# Minibinder variants against an Oscillospiraceae thioesterase

The target is a thioesterase superfamily protein from Oscillospiraceae, possibly a single domain of it.

Target sequence: MKLRPYSRRVYYYETDKMGIVHHSNYIRWFEEARVDLIEQAGLPFQLVEEEGLMTPVLSAECEYKLPFKFGDVFIVKAYIPDFGGARFSVTYEVYDQAGNLHCTGKTTHCFVDMDMRPVRIKKTHPHVYEVYDEICRSTEELYDE

Starting binder: DKIIDIYAKDGFLFFVFENEKGKRRSLSFYVGKEIDRKSIIEIMEEYRNMSYEEVKELVKKEEKEFLEYMENR

In silico complex, binder last:
Amino acid sequence: MKLRPYSRRVYYYETDKMGIVHHSNYIRWFEEARVDLIEQAGLPFQLVEEEGLMTPVLSAECEYKLPFKFGDVFIVKAYIPDFGGARFSVTYEVYDQAGNLHCTGKTTHCFVDMDMRPVRIKKTHPHVYEVYDEICRSTEELYDE
Amino acid sequence: DKIIDIYAKDGFLFFVFENEKGKRRSLSFYVGKEIDRKSIIEIMEEYRNMSYEEVKELVKKEEKEFLEYMENR
Repeated sequence: MKLRPYSRRVYYYETDKMGIVHHSNYIRWFEEARVDLIEQAGLPFQLVEEEGLMTPVLSAECEYKLPFKFGDVFIVKAYIPDFGGARFSVTYEVYDQAGNLHCTGKTTHCFVDMDMRPVRIKKTHPHVYEVYDEICRSTEELYDE
Repeated sequence: DKIIDIYAKDGFLFFVFENEKGKRRSLSFYVGKEIDRKSIIEIMEEYRNMSYEEVKELVKKEEKEFLEYMENR
């Protein structure tokens, strides 16, 4: 599949007094990009929530290479490199418009129901399973280039 | 890498690292929104000298324990 990376301008409220993006905002950008990836692949966030499925974040890691400033445009490429239907990780690469890498990251997740009980979705939500599996299998060609 | 900050936000515990060249990275994991300030101080005292790799192994352990708790409750 050929998807568009998530992209937008840095908002003023994401910056400190020096105009530099505070590192905690990269985690929020990861979430935005993750939601966008899944929606582009065929699962609107609302649809998954209506079926009683959630994907909480268990952990995150970030490596900060270059800063972003107010008004910069960032581009996030999110990937699901491994998928088995109960837990998964998402990896992130954050670029500027010139193609320089500013940040890398990883979040880990599990599928749960509304009572926060782990769910193995292959049998219970096969349409959700298939979308995540396709994203994983398409990793090397997920985005243009 | 040395730990330069440990803090809690939105139910997550964050460890911020900086190497000798000034490059930063972070690790975080879910601990629950009810963790209090005394617990944070105790965590900072216990973990302040951990390496990046030691914290990364802690994160894996905490993820496993959390998932086992959720499955067994």

All structures and binding changes described here are computed predictions for each variant, not measurements.

## V16I/F66L

The V16I/F66L variant ranks higher than the starting design and becomes the parent. On the binder's second strand, V16 only grazes target H23, while isoleucine, one carbon larger, rests against it. On the third helix, replacing F66 with leucine gives up most of the contact with target L58. A closer fit at H23 may outweigh that loss, but the two changes are not separated.

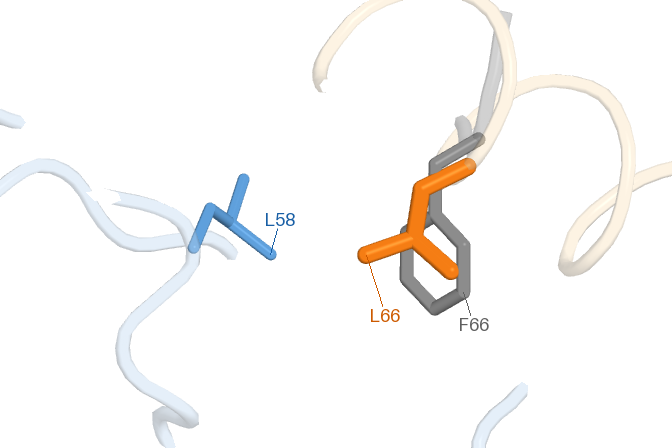
F66L beside target L58, with the old side chain in gray, the new one in orange and target residues in blue. The close-ups each come from a single predicted structure, whose polar contacts are dashed; a bond that most other predictions lack is treated as absent in the text.

## S28L/K56N

S28L/K56N ranks far below the parent, with no reliable placement on the target. In the parent, the binder's third strand pairs with a target strand, and S28 hydrogen-bonds to target A60 through both its backbone and its hydroxyl. Leucine is bulkier and has no hydroxyl. On the third helix, asparagine lacks the charge for the salt bridge that K56 makes with target E61. Either loss could matter.

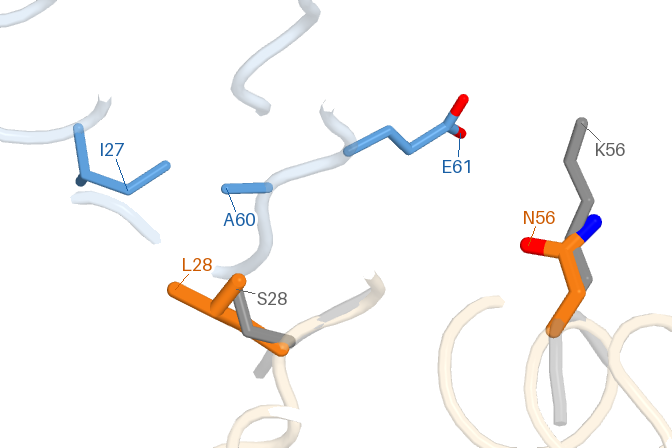
S28L/K56N laid onto the parent's pose, near target I27, A60 and E61.

## S26L/S28T/K56E

Combining S26L, S28T and K56E is predicted to destabilize the complex greatly, and the binder's position becomes uncertain. S26, also on the third strand, normally pairs with the backbone of target C62 and lies against target Y64, hydrogen-bonding to it. Leucine cannot supply that side-chain bond. T28 keeps a hydroxyl but adds a methyl group, and E56 puts a negative charge where lysine paired with target E61. Crowding and repulsion are both plausible causes.

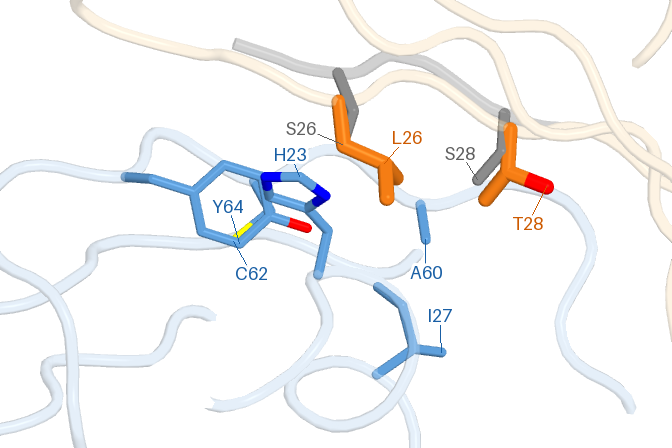
S26L and S28T with target H23, I27, A60, C62 and Y64.

## R25Y/R73A

With R25Y/R73A, the design ranks much lower. Tyrosine on the third strand lies against target E63 as R25 does, though without a complementary charge. At the binder's C-terminus, A73 keeps the backbone hydrogen bond to target R117 but loses arginine's bond to the backbone of target D115. That terminal anchor may matter more than a new contact between binder M70 and target V112.

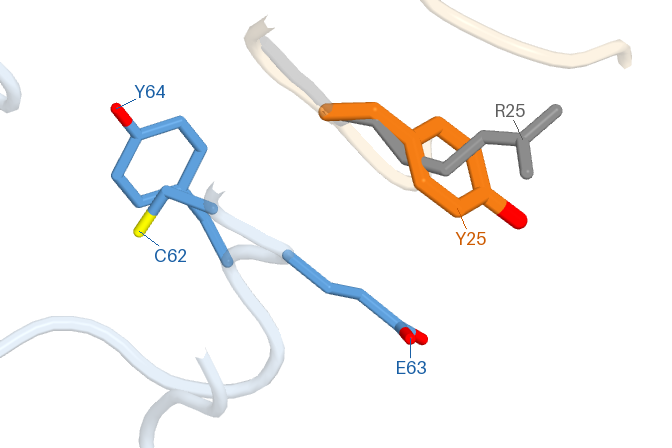
R25Y beside target C62, E63 and Y64.

## F12V/R73G

A large destabilization is predicted for F12V/R73G. F12, on the binder's second strand, covers target V57, which the shorter valine no longer steadily reaches. Glycine at the C-terminus loses the bonds to both target D115 and R117. The variant thus gives up a hydrophobic contact and a polar anchor together, and their shares of the loss are unknown.

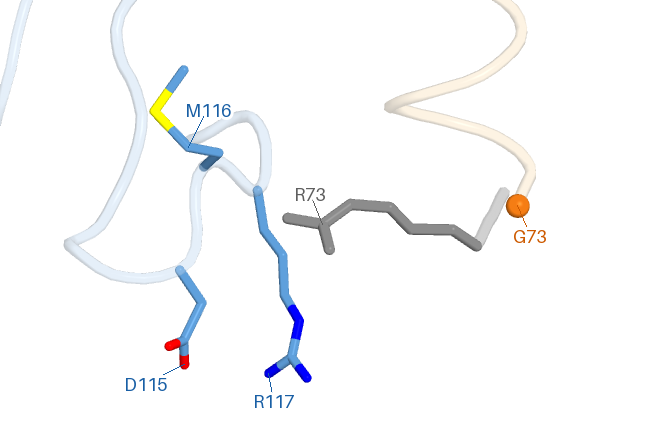
R73G next to target D115, M116 and R117.

## L66Y/R73H

L66Y/R73H falls far below the parent in rank. Tyrosine restores an aromatic contact between the third helix and target L58, and binder M70 meets target V112. H73, however, keeps only the backbone bond to target R117. Histidine can donate hydrogen bonds, but it is probably too short to reach the backbone of target D115 as arginine does.

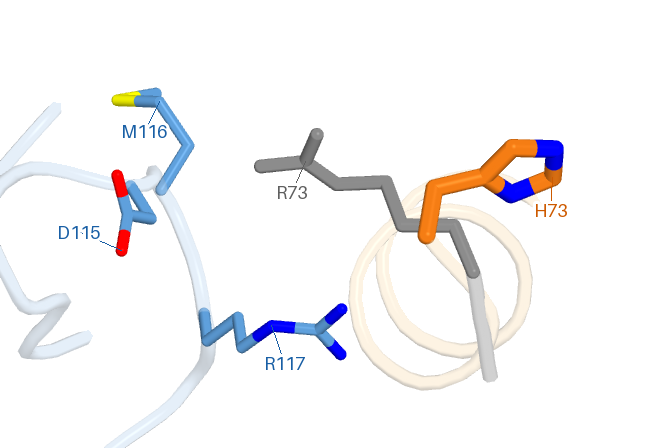
R73H alongside target D115, M116 and R117.

## F14Q/R24M/E63D

The triple change F14Q/R24M/E63D ranks much lower. Binder E63, on the third helix, lies against target L58 and S59 and hydrogen-bonds to S59 and T108. Aspartate, one carbon shorter, keeps the S59 bond but misses T108. Binder S28 also loses its side-chain bond to target A60, and binder F29 its contact with target S59.

There are gains too: Q14 on the second strand hydrogen-bonds to target Y64, and M24 on the third settles against target H23 and Y64. They apparently cannot make up for a looser center of the interface.

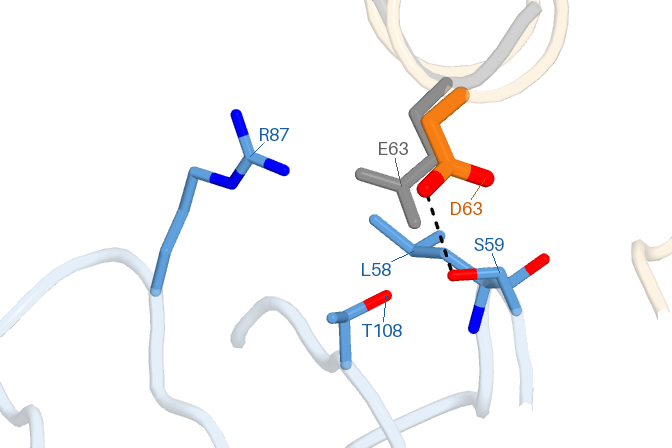
E63D among target L58, S59, R87 and T108.

## R24Q/S28F

R24Q/S28F is predicted to be strongly destabilizing. Q24 keeps its backbone pairing with target Y64 and adds a hydrogen bond to target H23. F28 still pairs with target A60, but trades the hydroxyl's bond for ring contacts with target I27 and A60. Binder E63 also sits less closely against target S59. The large ring may shift the paired strands, so that extra contact comes with a poorer overall fit.

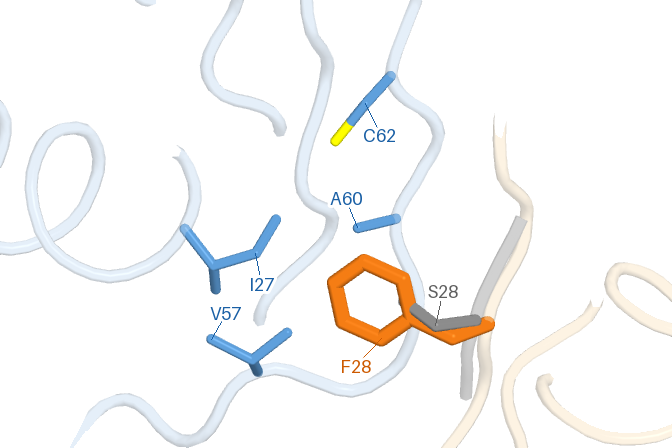
S28F with target I27, V57, A60 and C62.

## E63S/R73W

Changing the binder to E63S/R73W lowers its rank sharply. Serine only brushes target L58 and S59, and loses glutamate's hydrogen bonds to target S59 and T108. Tryptophan leans on target R117 in place of the hydrogen bonds to D115 and R117. Both changes remove polar links, which the added ring contact does not seem to replace.

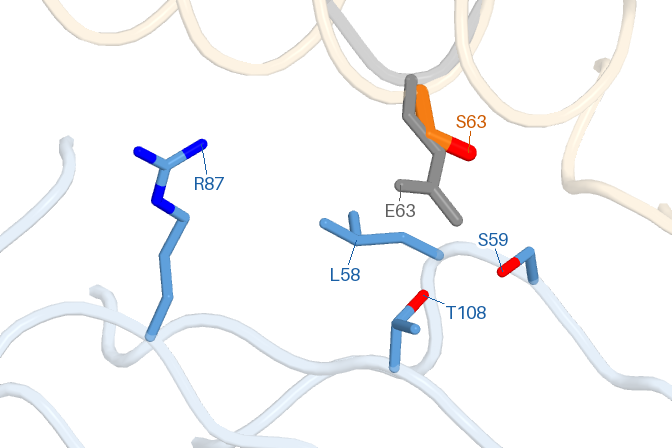
E63S facing target L58, S59, R87 and T108.

## L27F/L67I

The L27F/L67I variant ranks far lower than the parent. On the third strand, phenylalanine lies against target E61 just as leucine does. On the third helix, I67 keeps leucine's contacts with target L58 and R87 but no longer reaches target C110. These modest differences do not readily explain so large a drop.

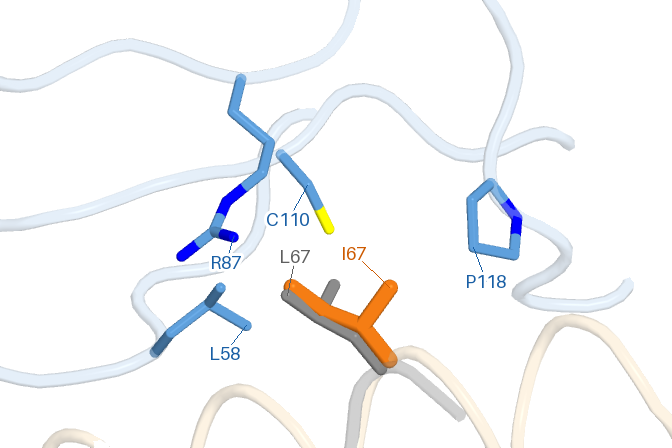
L67I near target L58, R87, C110 and P118.

## Y30R/L67I

Y30R/L67I is predicted to stabilize the complex, and both changes carry into the new parent. Y30, on the third strand, contributes only backbone pairing with target L58. Arginine keeps that pairing, lies against L58 and adds a hydrogen bond to the backbone of target V57. Its long chain and donor-rich tip suit such a combination of nonpolar surface and backbone carbonyl.

I67 again lacks the contact with target C110. Since L67I appears with both outcomes, R30 is the likelier source of this gain, and F27 of the previous loss.

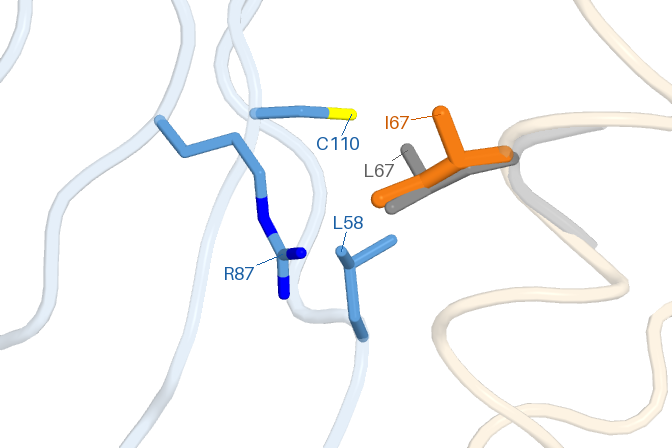
L67I with target L58, R87 and C110.

## F12R/S26K

F12R/S26K ranks far lower, and no dependable binding arrangement emerges. Arginine puts a charge where F12 covers the nonpolar target V57. Lysine puts a long, charged chain where the small S26 fits against target Y64 and hydrogen-bonds to it. Either could be a mismatch for its surroundings.

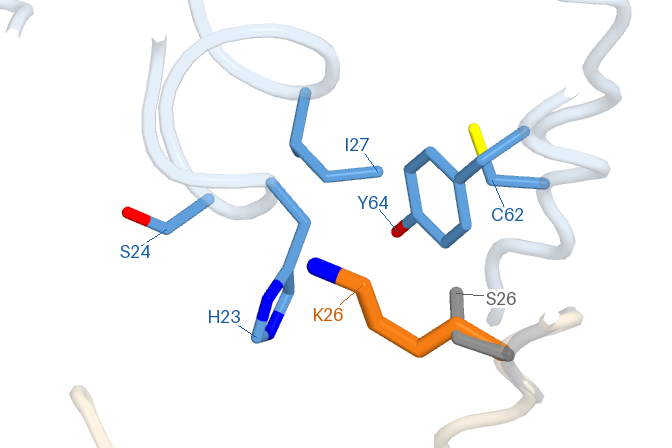
S26K overlaid on the parent's pose, with target H23, S24, I27, C62 and Y64.

## L27I/I67L/R73L

Together, L27I, I67L and R73L rank lower than the parent. Binder I27 still touches target E61, L67 regains target C110, and binder Y52 adds a hydrogen bond to E61. However, L73 merely rests on target R117, whereas this parent's arginine bonds to the backbones of target D115 and M116. Binder S28 also loses its side-chain bond to target A60. The lost hydrogen bonds plausibly outweigh the gains.

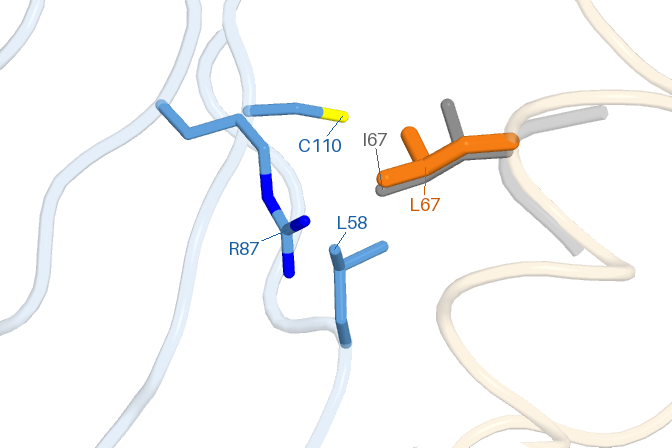
I67L beside target L58, R87 and C110.

## S26T/L66Q

For S26T/L66Q, the prediction is a much less stable complex with no well-defined pose. Threonine retains the hydroxyl that S26 offers target Y64, but its extra methyl may crowd the paired strands, consistent with the leucine and lysine variants. Glutamine also makes position 66 polar, beside the hydrophobic target L58, so the drop cannot be assigned to position 26 alone.

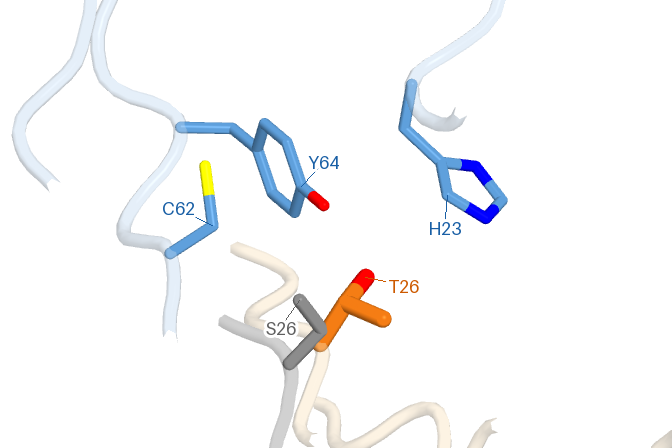
S26T placed on the parent's pose, near target H23, C62 and Y64.

## I41E/M44R/E71R

The I41E/M44R/E71R variant ranks higher and takes over as the parent. Positions 41 and 44, on the binder's second helix, have no lasting target contact before or after. R71, on the third helix, lies against target P118 as glutamate did. Nearby, binder M70 gains target V112 and binder R73 settles against target M116, while binder K23 loses its bond to the backbone of target K65.

A better-seated C-terminal end may help, but the M70 contact also appears in lower-ranking variants, and the contacts do not show which change is responsible.

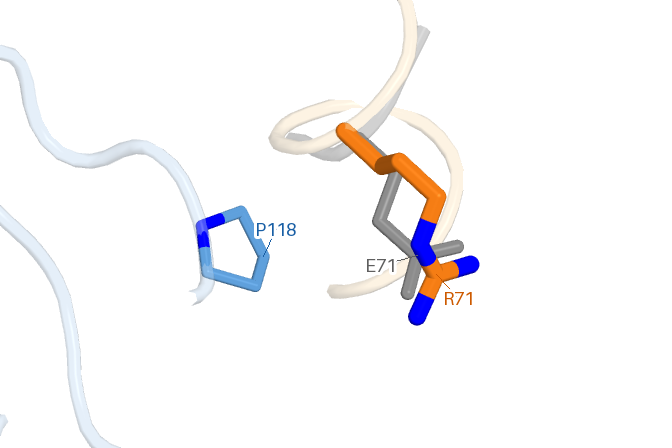
E71R against target P118.

## Y7F/R24Q

Y7F/R24Q ranks about level with the parent and is not carried forward. On the first strand, Y7 skims target H23 and S24, whereas phenylalanine lies against target H22. Q24 again hydrogen-bonds to target H23, and binder K9 and F14 gain contacts with target S24. Added contacts in this region bring no clear benefit. The apparent tolerance of Q24 points to S28F as the likelier problem in R24Q/S28F.

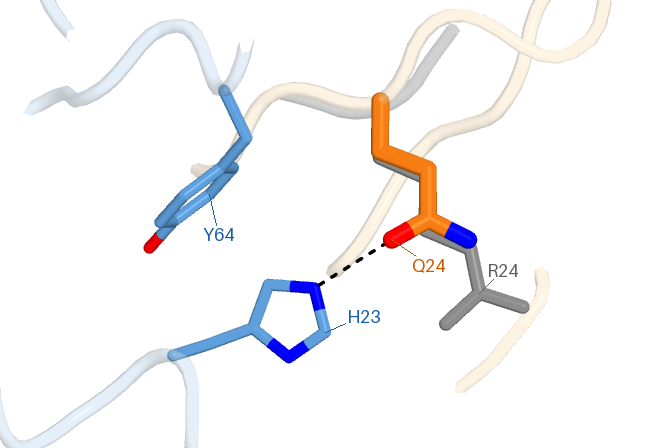
R24Q with target H23 and Y64.

## R30V/E63F

A steep fall in rank follows R30V/E63F. V30 keeps the pairing and contact with target L58 but cannot bond to the backbone of target V57. F63 lies against target L58 and T108, giving up glutamate's hydrogen bonds to S59 and T108 and its salt bridge with target R87. Binder R73 also loses hold of target M116. New bonds from binder Y52 and K56 to target E61 evidently do not compensate.

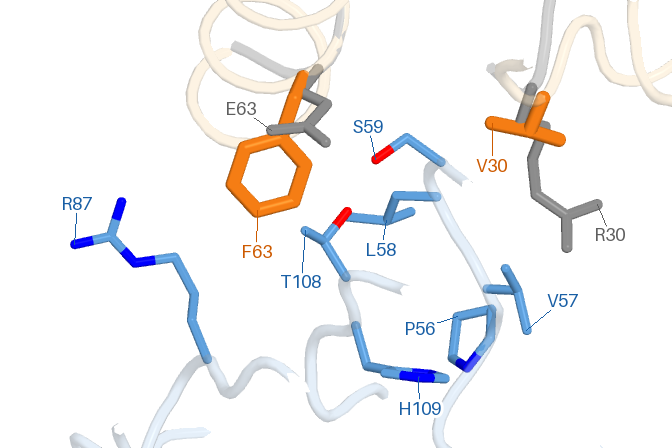
E63F and R30V with target P56, V57, L58, S59, R87, T108 and H109.

## R24T/S28D

R24T/S28D is predicted to destabilize the complex severely, leaving the binder without a trustworthy pose. Threonine shortens position 24, whose backbone pairs with target Y64 in the parent. Aspartate at 28 is small, but it is charged and normally cannot donate the hydrogen bond that serine gives to the backbone of target A60. Burying that charge may be costly, although T24 could also contribute.

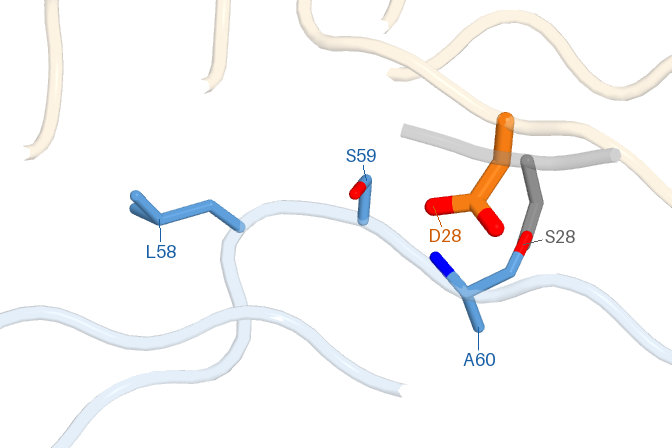
S28D superposed on the parent's pose, by target L58, S59 and A60.

## The best design

The best design carries V16I/F66L, Y30R/L67I and I41E/M44R/E71R. It ranks far higher than the starting design, and its interface is predicted with confidence.

Final binder: DKIIDIYAKDGFLFFIFENEKGKRRSLSFRVGKEIDRKSIEEIREEYRNMSYEEVKELVKKEEKELIEYMRNR

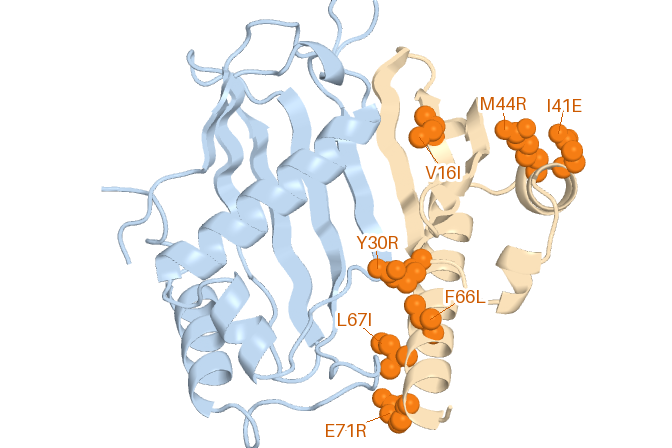
The whole final complex, with the target in pale blue, the binder in pale orange and side chains that differ from the start as orange spheres.

## What this target wants from a binder

The predictions favor a strand that pairs with the target's backbone, with binder positions 24, 26, 28 and 30 opposite target Y64, C62, A60 and L58. Serine is preferred at 26 and 28, probably because it combines small size with a hydrogen-bonding hydroxyl. Arginine suits 30, where it reaches the backbone of target V57, and phenylalanine at 12 covers the same residue. Position 24 appears to accept arginine or glutamine.

On the third helix, the predictions favor glutamate at 63, with the length and charge to engage target S59, T108 and R87. Nonpolar side chains at 67 and 70 cover target L58, V112 and P118. Arginine at 73 ties the C-terminus to the backbone of target D115 and M116, despite the like charge of target R117.

The changes to avoid are larger or charged side chains at 26 and 28, shorter or nonpolar ones at 63, and loss of F12 or R73. Every variant replacing one of these five residues ranks lower, though always with other changes present, so these preferences remain inferences.